# A nanobody against a thioredoxin-like domain from Oscillospiraceae

The starting design was a 120-residue nanobody that lay across two helical stretches of its target, a thioredoxin-like fold domain-containing protein from Oscillospiraceae. All structures and outcomes described here were computed, so they are forecasts of binding and not measurements.

Target sequence: MKSIKVTVCVCTHCIMNGAMDIIESVESLKKLKYEIRHNAKIGVDTEVLHTEHDHTASCPVVKIDGEVIERATNEQVMSKILSIIRK

Starting nanobody: DVQLVESGGGLVQAGGSLGLSCAASGTLGKYYGMGWYRQAPGKQREMVATSSSAGYTSYADSAKGRFTISRDNAKNTVYLQMNSLKPEDTAVYYCNYEGITPSDGIVDYWGQGTQVTVSS

Predicted complex (target, then binder):
Amino acid sequence: MKSIKVTVCVCTHCIMNGAMDIIESVESLKKLKYEIRHNAKIGVDTEVLHTEHDHTASCPVVKIDGEVIERATNEQVMSKILSIIRK
Amino acid sequence: DVQLVESGGGLVQAGGSLGLSCAASGTLGKYYGMGWYRQAPGKQREMVATSSSAGYTSYADSAKGRFTISRDNAKNTVYLQMNSLKPEDTAVYYCNYEGITPSDGIVDYWGQGTQVTVSS
């Protein structure tokens, strides 16, 4: 069974720039039973992520299986998950 | 509905190259994956290469370094360039589309398959 860990930064600036919309999109995969379809588990965590760069310029920050995505969009995050889960 | 049109395939000698293409038409989902799977006689179907809607790609270990998946977004077409072909690459290659619309659900389409035969 494949396991994917998604961590979304929930600092104030990331929230104001769409972090919660990203979380909602990833959670929709669970509602659609996408995990069962691919025999996989998608873990979604929230935390305040500290990066080595100016966080304001990088928001929203999302980490997927250790890879950091800055200025993350719903499309990038969902597309990355699909690429991992369909492997 | 999504329709897939595959082309390419055929017979080639070991060390040779082939290109496959798969054009998707119809109503594509907001998030989707397209790619190539293959099935050799007596074996389970396996992923070869995939490309997702924002352009992330994945390759099976057996394909890395030899095969390249690419996309033409204007034509909704994925291509698989297969180089340095080996007899063990002999299989039926299938194009796959999996689309996700959060409000509407998941759809899954497969092409009819194309034979790739690599002679020694």
């Amino acid at each position: 069974m494949k396991s994917i860990k998604v961590t979304v930064c929930v600092c104030t600036h990331c929230i104001m720039n769409g972090a919660m919309d990203i979380i909602e999109s990833v959670e929709s995969l669970k509602k659609l039973k996408y995990e069962i379809r691919h025999n996989a588990k998608i873990g979604v965590d929230t935390e305040v992520l500290h990066t080595e760069h100016d966080h304001t310029a990088s928001c929203p920050v999302v980490k997927i299986d250790g890879e950091v995505i800055e200025r993350a969009t719903n499309e990038q995050v969902m597309s990355k998950i699909l690429s991992i889960i369909r492997k | 509905d999504v329709q897939l049109v595959e082309s390419g395939g055929g017979l080639v000698q070991a060390g040779g190259s082939l290109g496959l293409s798969c054009a998707a038409s119809g109503t594509l989902g907001k998030y989707y994956g397209m790619g190539w799977y293959r099935q050799a006689p007596g074996k389970q179907r396996e992923m070869v290469a995939t490309s997702s809607s924002a352009g992330y790609t994945s390759y099976a270990d057996s394909a890395k370094g030899r095969f390249t998946i690419s996309r033409d977004n204007a034509k909704n077409t994925v291509y698989l360039q297969m180089n340095s072909l080996k007899p063990e690459d002999t299989a039926v290659y299938y194009c796959n589309y999996e689309g996700i619309t959060p409000s509407d659900g998941i759809v899954d389409y497969w092409g009819q398959g194309t034979q790739v035969t690599v002679s020694s």

Residues are numbered sequentially along each chain, without an antibody numbering scheme.

The nanobody's CDR1 and CDR2 followed the target's C-terminal helix. Binder Y31 rested against target E75 and M78, while binder S52, A54 and Y56 gathered around target S79. CDR3 reached across to the other helical stretch, where binder I100 and I106 met a largely hydrophobic patch including target L29, L32 and Y34. Beside them, binder E98 and D108 faced the target's arginines. Every substitution below was made in the nanobody, and the starting design served as the first running best.

## CDR1 and CDR3 across the two helices

Round 1 combined G33E and I106L, and the variant was predicted to bind far worse. Binder G33 had only grazed target L82 and R86, whereas I106 had nestled against target L32, Y34 and R37. The variant could not be placed reliably, so its new contacts were unknown. A charge beside a leucine or a change in side-chain branching could each have been costly.

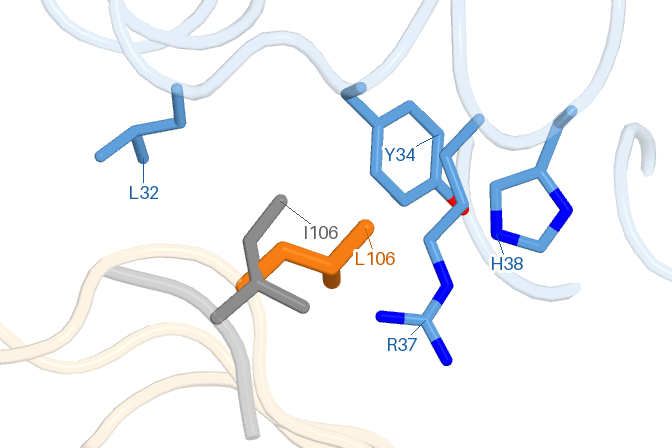
I106L near target L32, Y34, R37 and H38, with the old side chain in gray, the new one in orange and target residues in blue. Here and below, any dashes link polar atoms that lie close in one sampled model; the text goes by what most predictions agree on, which may be fewer bonds.

With G33I, Y59F and E98D in round 2, the modelled interaction got much weaker. Binder Y59 had been marginal, but E98 had hydrogen-bonded to target Y34 and H38 and formed salt bridges with R37 and R86. Aspartate keeps the charge on a shorter side chain and may not have reached those partners, although no dependable structure emerged to show it.

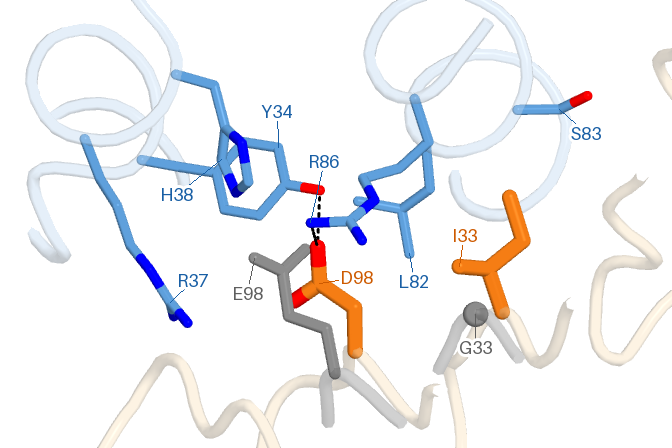
E98D and G33I with target Y34, R37, H38, L82 and R86.

Round 3 paired Y31M with G33Y, which was predicted to weaken binding greatly. It removed the aromatic ring that had lain against target E75 and M78 and added one where glycine had left little but backbone. Lost packing and crowding were both plausible, but the placement was too uncertain to distinguish them.

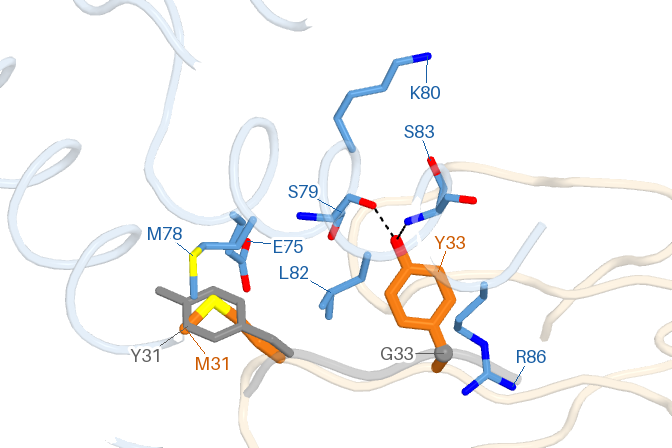
Y31M and G33Y beside target E75, M78, L82 and R86.

## CDR2 and the neighbouring loop contacts

S52D and T101A, in round 4, gave far worse predicted binding and no settled arrangement. Binder T101 had merely brushed target L32, but S52 had hydrogen-bonded to both the side chain and backbone of target S79. Aspartate cannot donate a hydrogen bond as serine does, and its charge may have suited this close contact poorly.

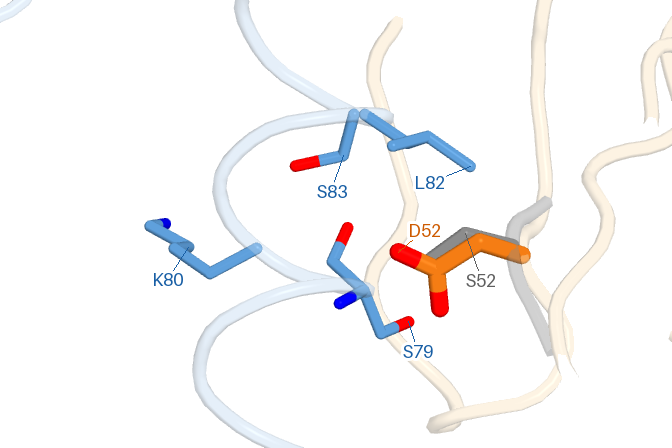
S52D laid onto the earlier design's pose, near target S79, K80, L82 and S83.

Round 5 brought S58T, E98L and I100V together, and the modelled interaction weakened sharply. Leucine could not reproduce the polar bonds of binder E98, and valine offered less bulk than I100 had presented to target L29, Y34 and L82. Threonine retained the hydroxyl of binder S58. Without a trustworthy model of the complex, the loss could not be assigned to any one change.

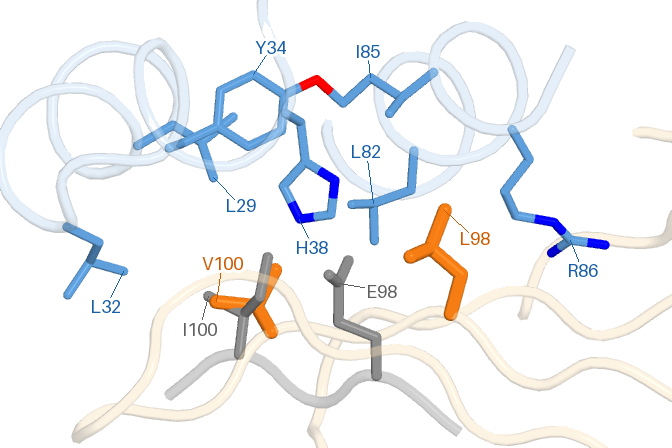
E98L and I100V among target L29, Y34, H38, L82 and R86.

In round 6, S58D alone was predicted to bind far worse. The serine had hydrogen-bonded to the backbone of target S83 and touched K87. An acid might have been expected to suit that lysine, yet the variant found no reliable placement. In this setting, giving up the serine's backbone bond may have outweighed any attraction.

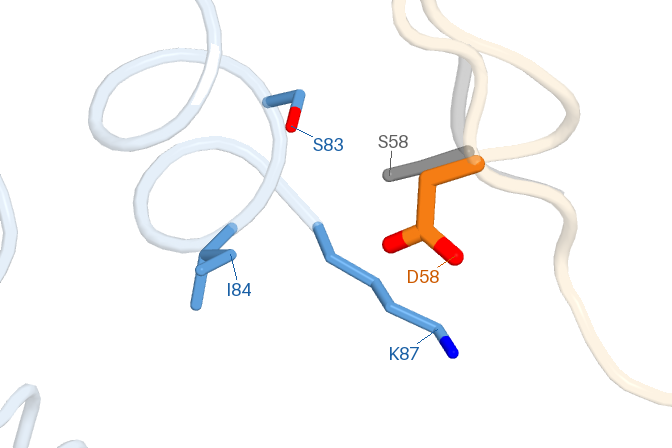
S58D laid onto the earlier design's pose, beside target S83, I84 and K87.

Round 7, with Y31M and S52I, was also predicted to weaken binding severely. The ring against target E75 and M78 was again removed, and the small hydroxyl side chain facing target S79 became a branched hydrocarbon. The new contacts could not be established, and the starting design remained the running best.

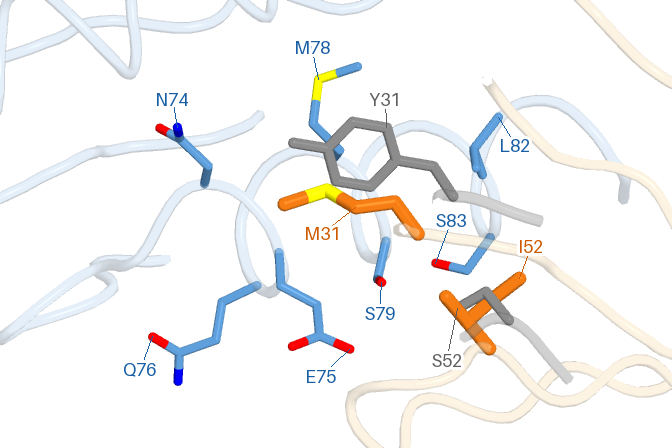
Y31M and S52I along target E75, M78, S79 and L82.

## The surface from target S79 to K87

Round 8 introduced G33L, P102L and D104T, and the variant was predicted to bind better. Binder L33 now filled the space against target L82, S83 and R86, while framework Y37 gained a hydrogen bond to target R86. Binder L102 made only light contacts, position 104 stayed clear of the target, and S52 lost its bond to the backbone of target S79.

The added packing made L33 the likeliest contributor, though it was not tested alone. Glutamate, isoleucine and tyrosine there had accompanied other changes, so their failures did not prove a need for leucine. All three substitutions entered the running best.

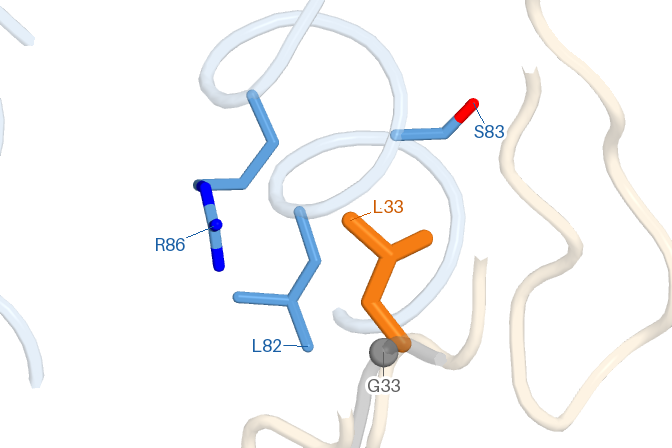
G33L facing target L82, S83 and R86.

The modelled interaction got much weaker with A54T and N96L in round 9. Binder T54 touched target E75 and Q76 and still bonded to S79, but the bond from the binder's backbone was gone. L96 could not keep the asparagine's hydrogen bond to target R86. Binder Y56 also lost contact with target S79, as did E98 its packing against target Y34, suggesting a disturbance beyond the substituted sites.

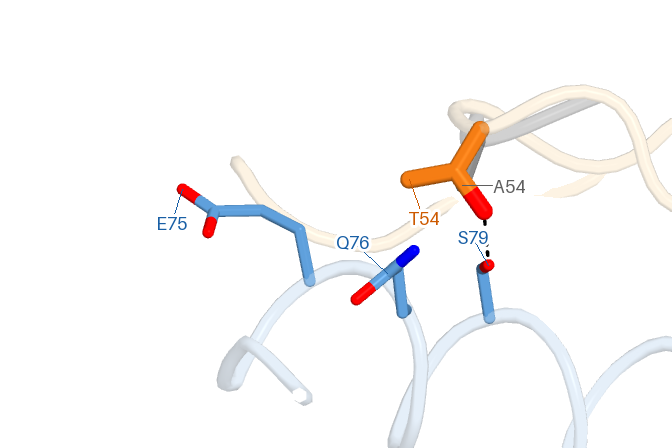
A54T next to target E75, Q76 and S79.

Round 10 applied L33G, S58V and E98Y, and predicted binding became far worse. Binder S58 had by then been only lightly engaged, but the other changes removed the leucine against target L82 and the acid between target R37 and R86. Either loss could account for the result, and no convincing complex was obtained.

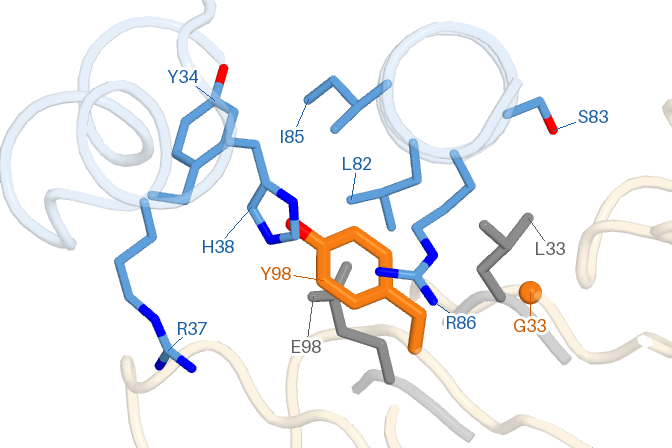
E98Y and L33G with target Y34, R37, H38, L82 and R86.

K30H and S58D, in round 11, were predicted to strengthen binding, and both were carried forward. Binder H30 added a hydrogen bond to target E75, which the lysine had simply leaned against. D58 hydrogen-bonded to target S83 and formed a salt bridge with K87.

The same aspartate had fared badly in round 6. By round 11, however, the serine no longer held its backbone bond to target S83, so replacing it may have cost less. The accompanying histidine may also have mattered.

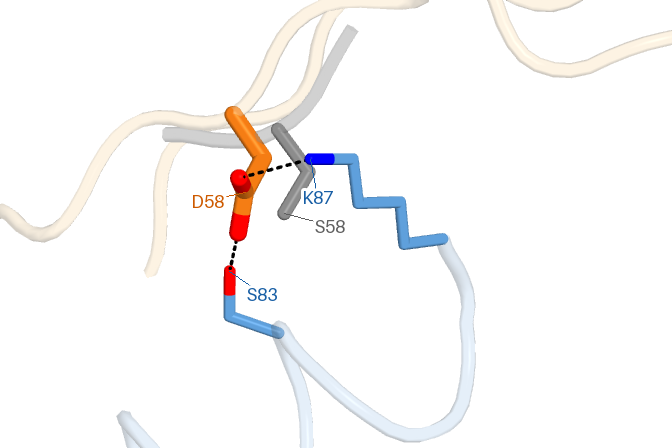
S58D beside target S83 and K87.

## The central loop contacts and their margins

Round 12 combined I100T, G105Q and I106M and was predicted to bind far worse than the running best. Binder G105 had only skimmed target L32, but the isoleucines had covered target L29, L32, Y34 and L82 between them. A polar threonine and a flexible methionine may have fitted that patch poorly, and glutamine may have restricted the loop. The variant's position remained unresolved.

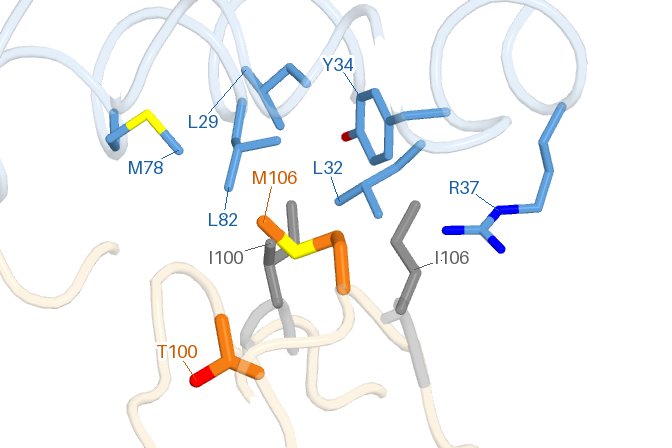
I106M and I100T near target L29, L32, Y34 and L82.

In round 13, S53V by itself made the modelled interaction much weaker. The serine had hydrogen-bonded to target S79, whereas valine, lacking a hydroxyl, lay against target E75. Binder H30 lost its bond to target E75, and L102 its contact with target S25. This single change suggested that a small polar side chain suited position 53.

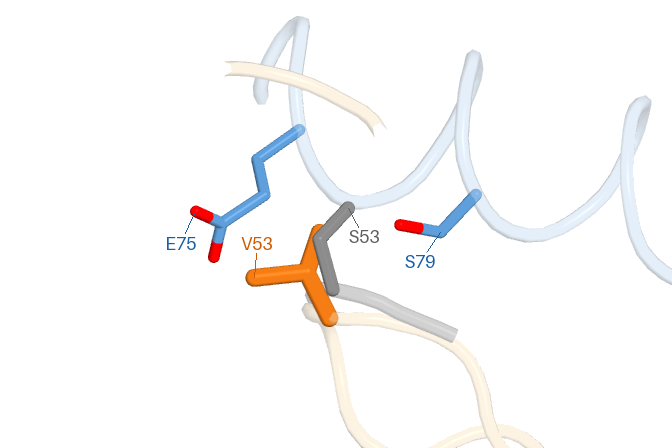
S53V with target E75 and S79.

Predicted binding was far worse after A54G, I100F and D108Q in round 14. Glycine removed the methyl group near target E75, phenylalanine put a larger ring into the hydrophobic patch, and glutamine lacked the charge for binder D108's salt bridge with target R37. No credible placement showed which mattered most.

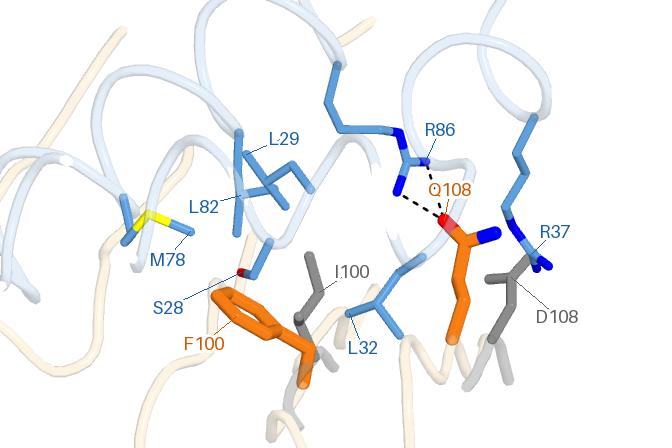
I100F and D108Q among target L29, L32, R37, L82 and R86.

Round 15 changed only T101N, which was predicted to bind better and joined the running best. Both residues made just glancing contact with target L32, and binder H30 lost its hydrogen bond to target E75. The contacts did not explain the gain.

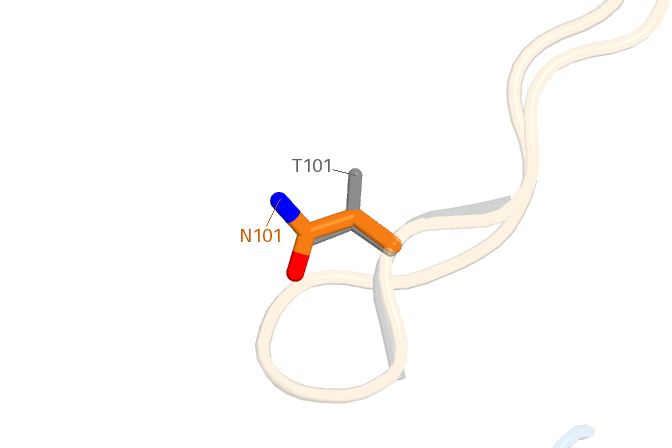
T101N, with no target residue close enough to be drawn.

Y56T and E98W, in round 16, were predicted to weaken binding substantially. Binder T56 lost the tyrosine's hold on target Q76, S79 and K80. W98 lay against target L82, I85 and R86 and bonded to the backbone of L82, but gave up the glutamate's salt bridges and its bonds to target Y34 and H38.

Binder I106 gained contact with target L82, and D108 a salt bridge to target R86. These evidently did not compensate, and binder L33, Y37 and M47 lost packing against target L82, R86 and K87, respectively.

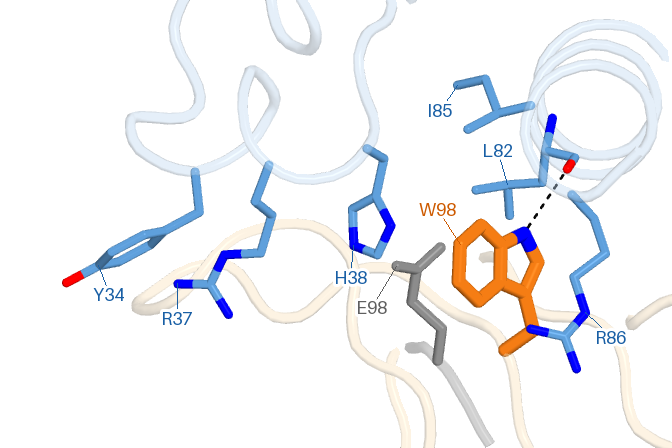
E98W amid target Y34, R37, H38, L82, I85 and R86.

## The interface as a whole

The overall best was the round 15 design, carrying K30H, G33L, S58D, T101N, P102L and D104T. It was predicted to bind far better than the start, with a confidently modelled interface.

Final nanobody: DVQLVESGGGLVQAGGSLGLSCAASGTLGHYYLMGWYRQAPGKQREMVATSSSAGYTDYADSAKGRFTISRDNAKNTVYLQMNSLKPEDTAVYYCNYEGINLSTGIVDYWGQGTQVTVSS

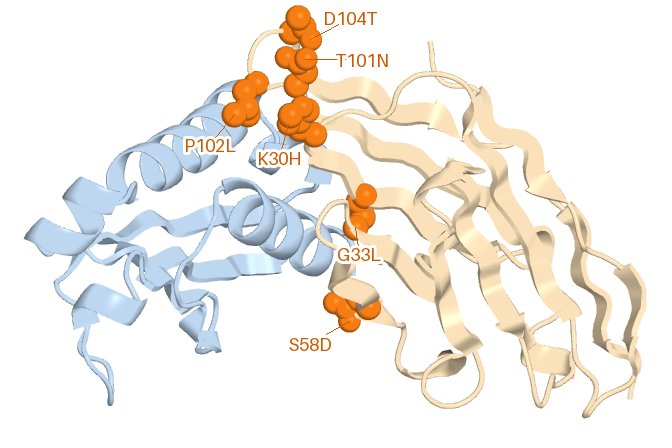
The final complex, with the target in pale blue, the binder in pale orange and side chains that differ from the start as orange spheres.

The predictions favored acids facing the target's basic residues: binder E98 between target R37 and R86, and D108 beside target R37, supported by hydrogen bonds from binder Y37 and N96 to target R86. Binder D58 suited target K87, but only in the later sequence context. Around the target's hydrophobic patch, they favored aliphatic side chains at binder L33, I100 and I106. Along its C-terminal helix, they favored rings at binder Y31 and Y56, with small S52, S53 and A54 around target S79.

The clearest substitution to avoid was valine in place of binder S53. Replacing E98, reshaping I100 or I106, enlarging S52 and removing either ring also accompanied large predicted losses, although always alongside other changes.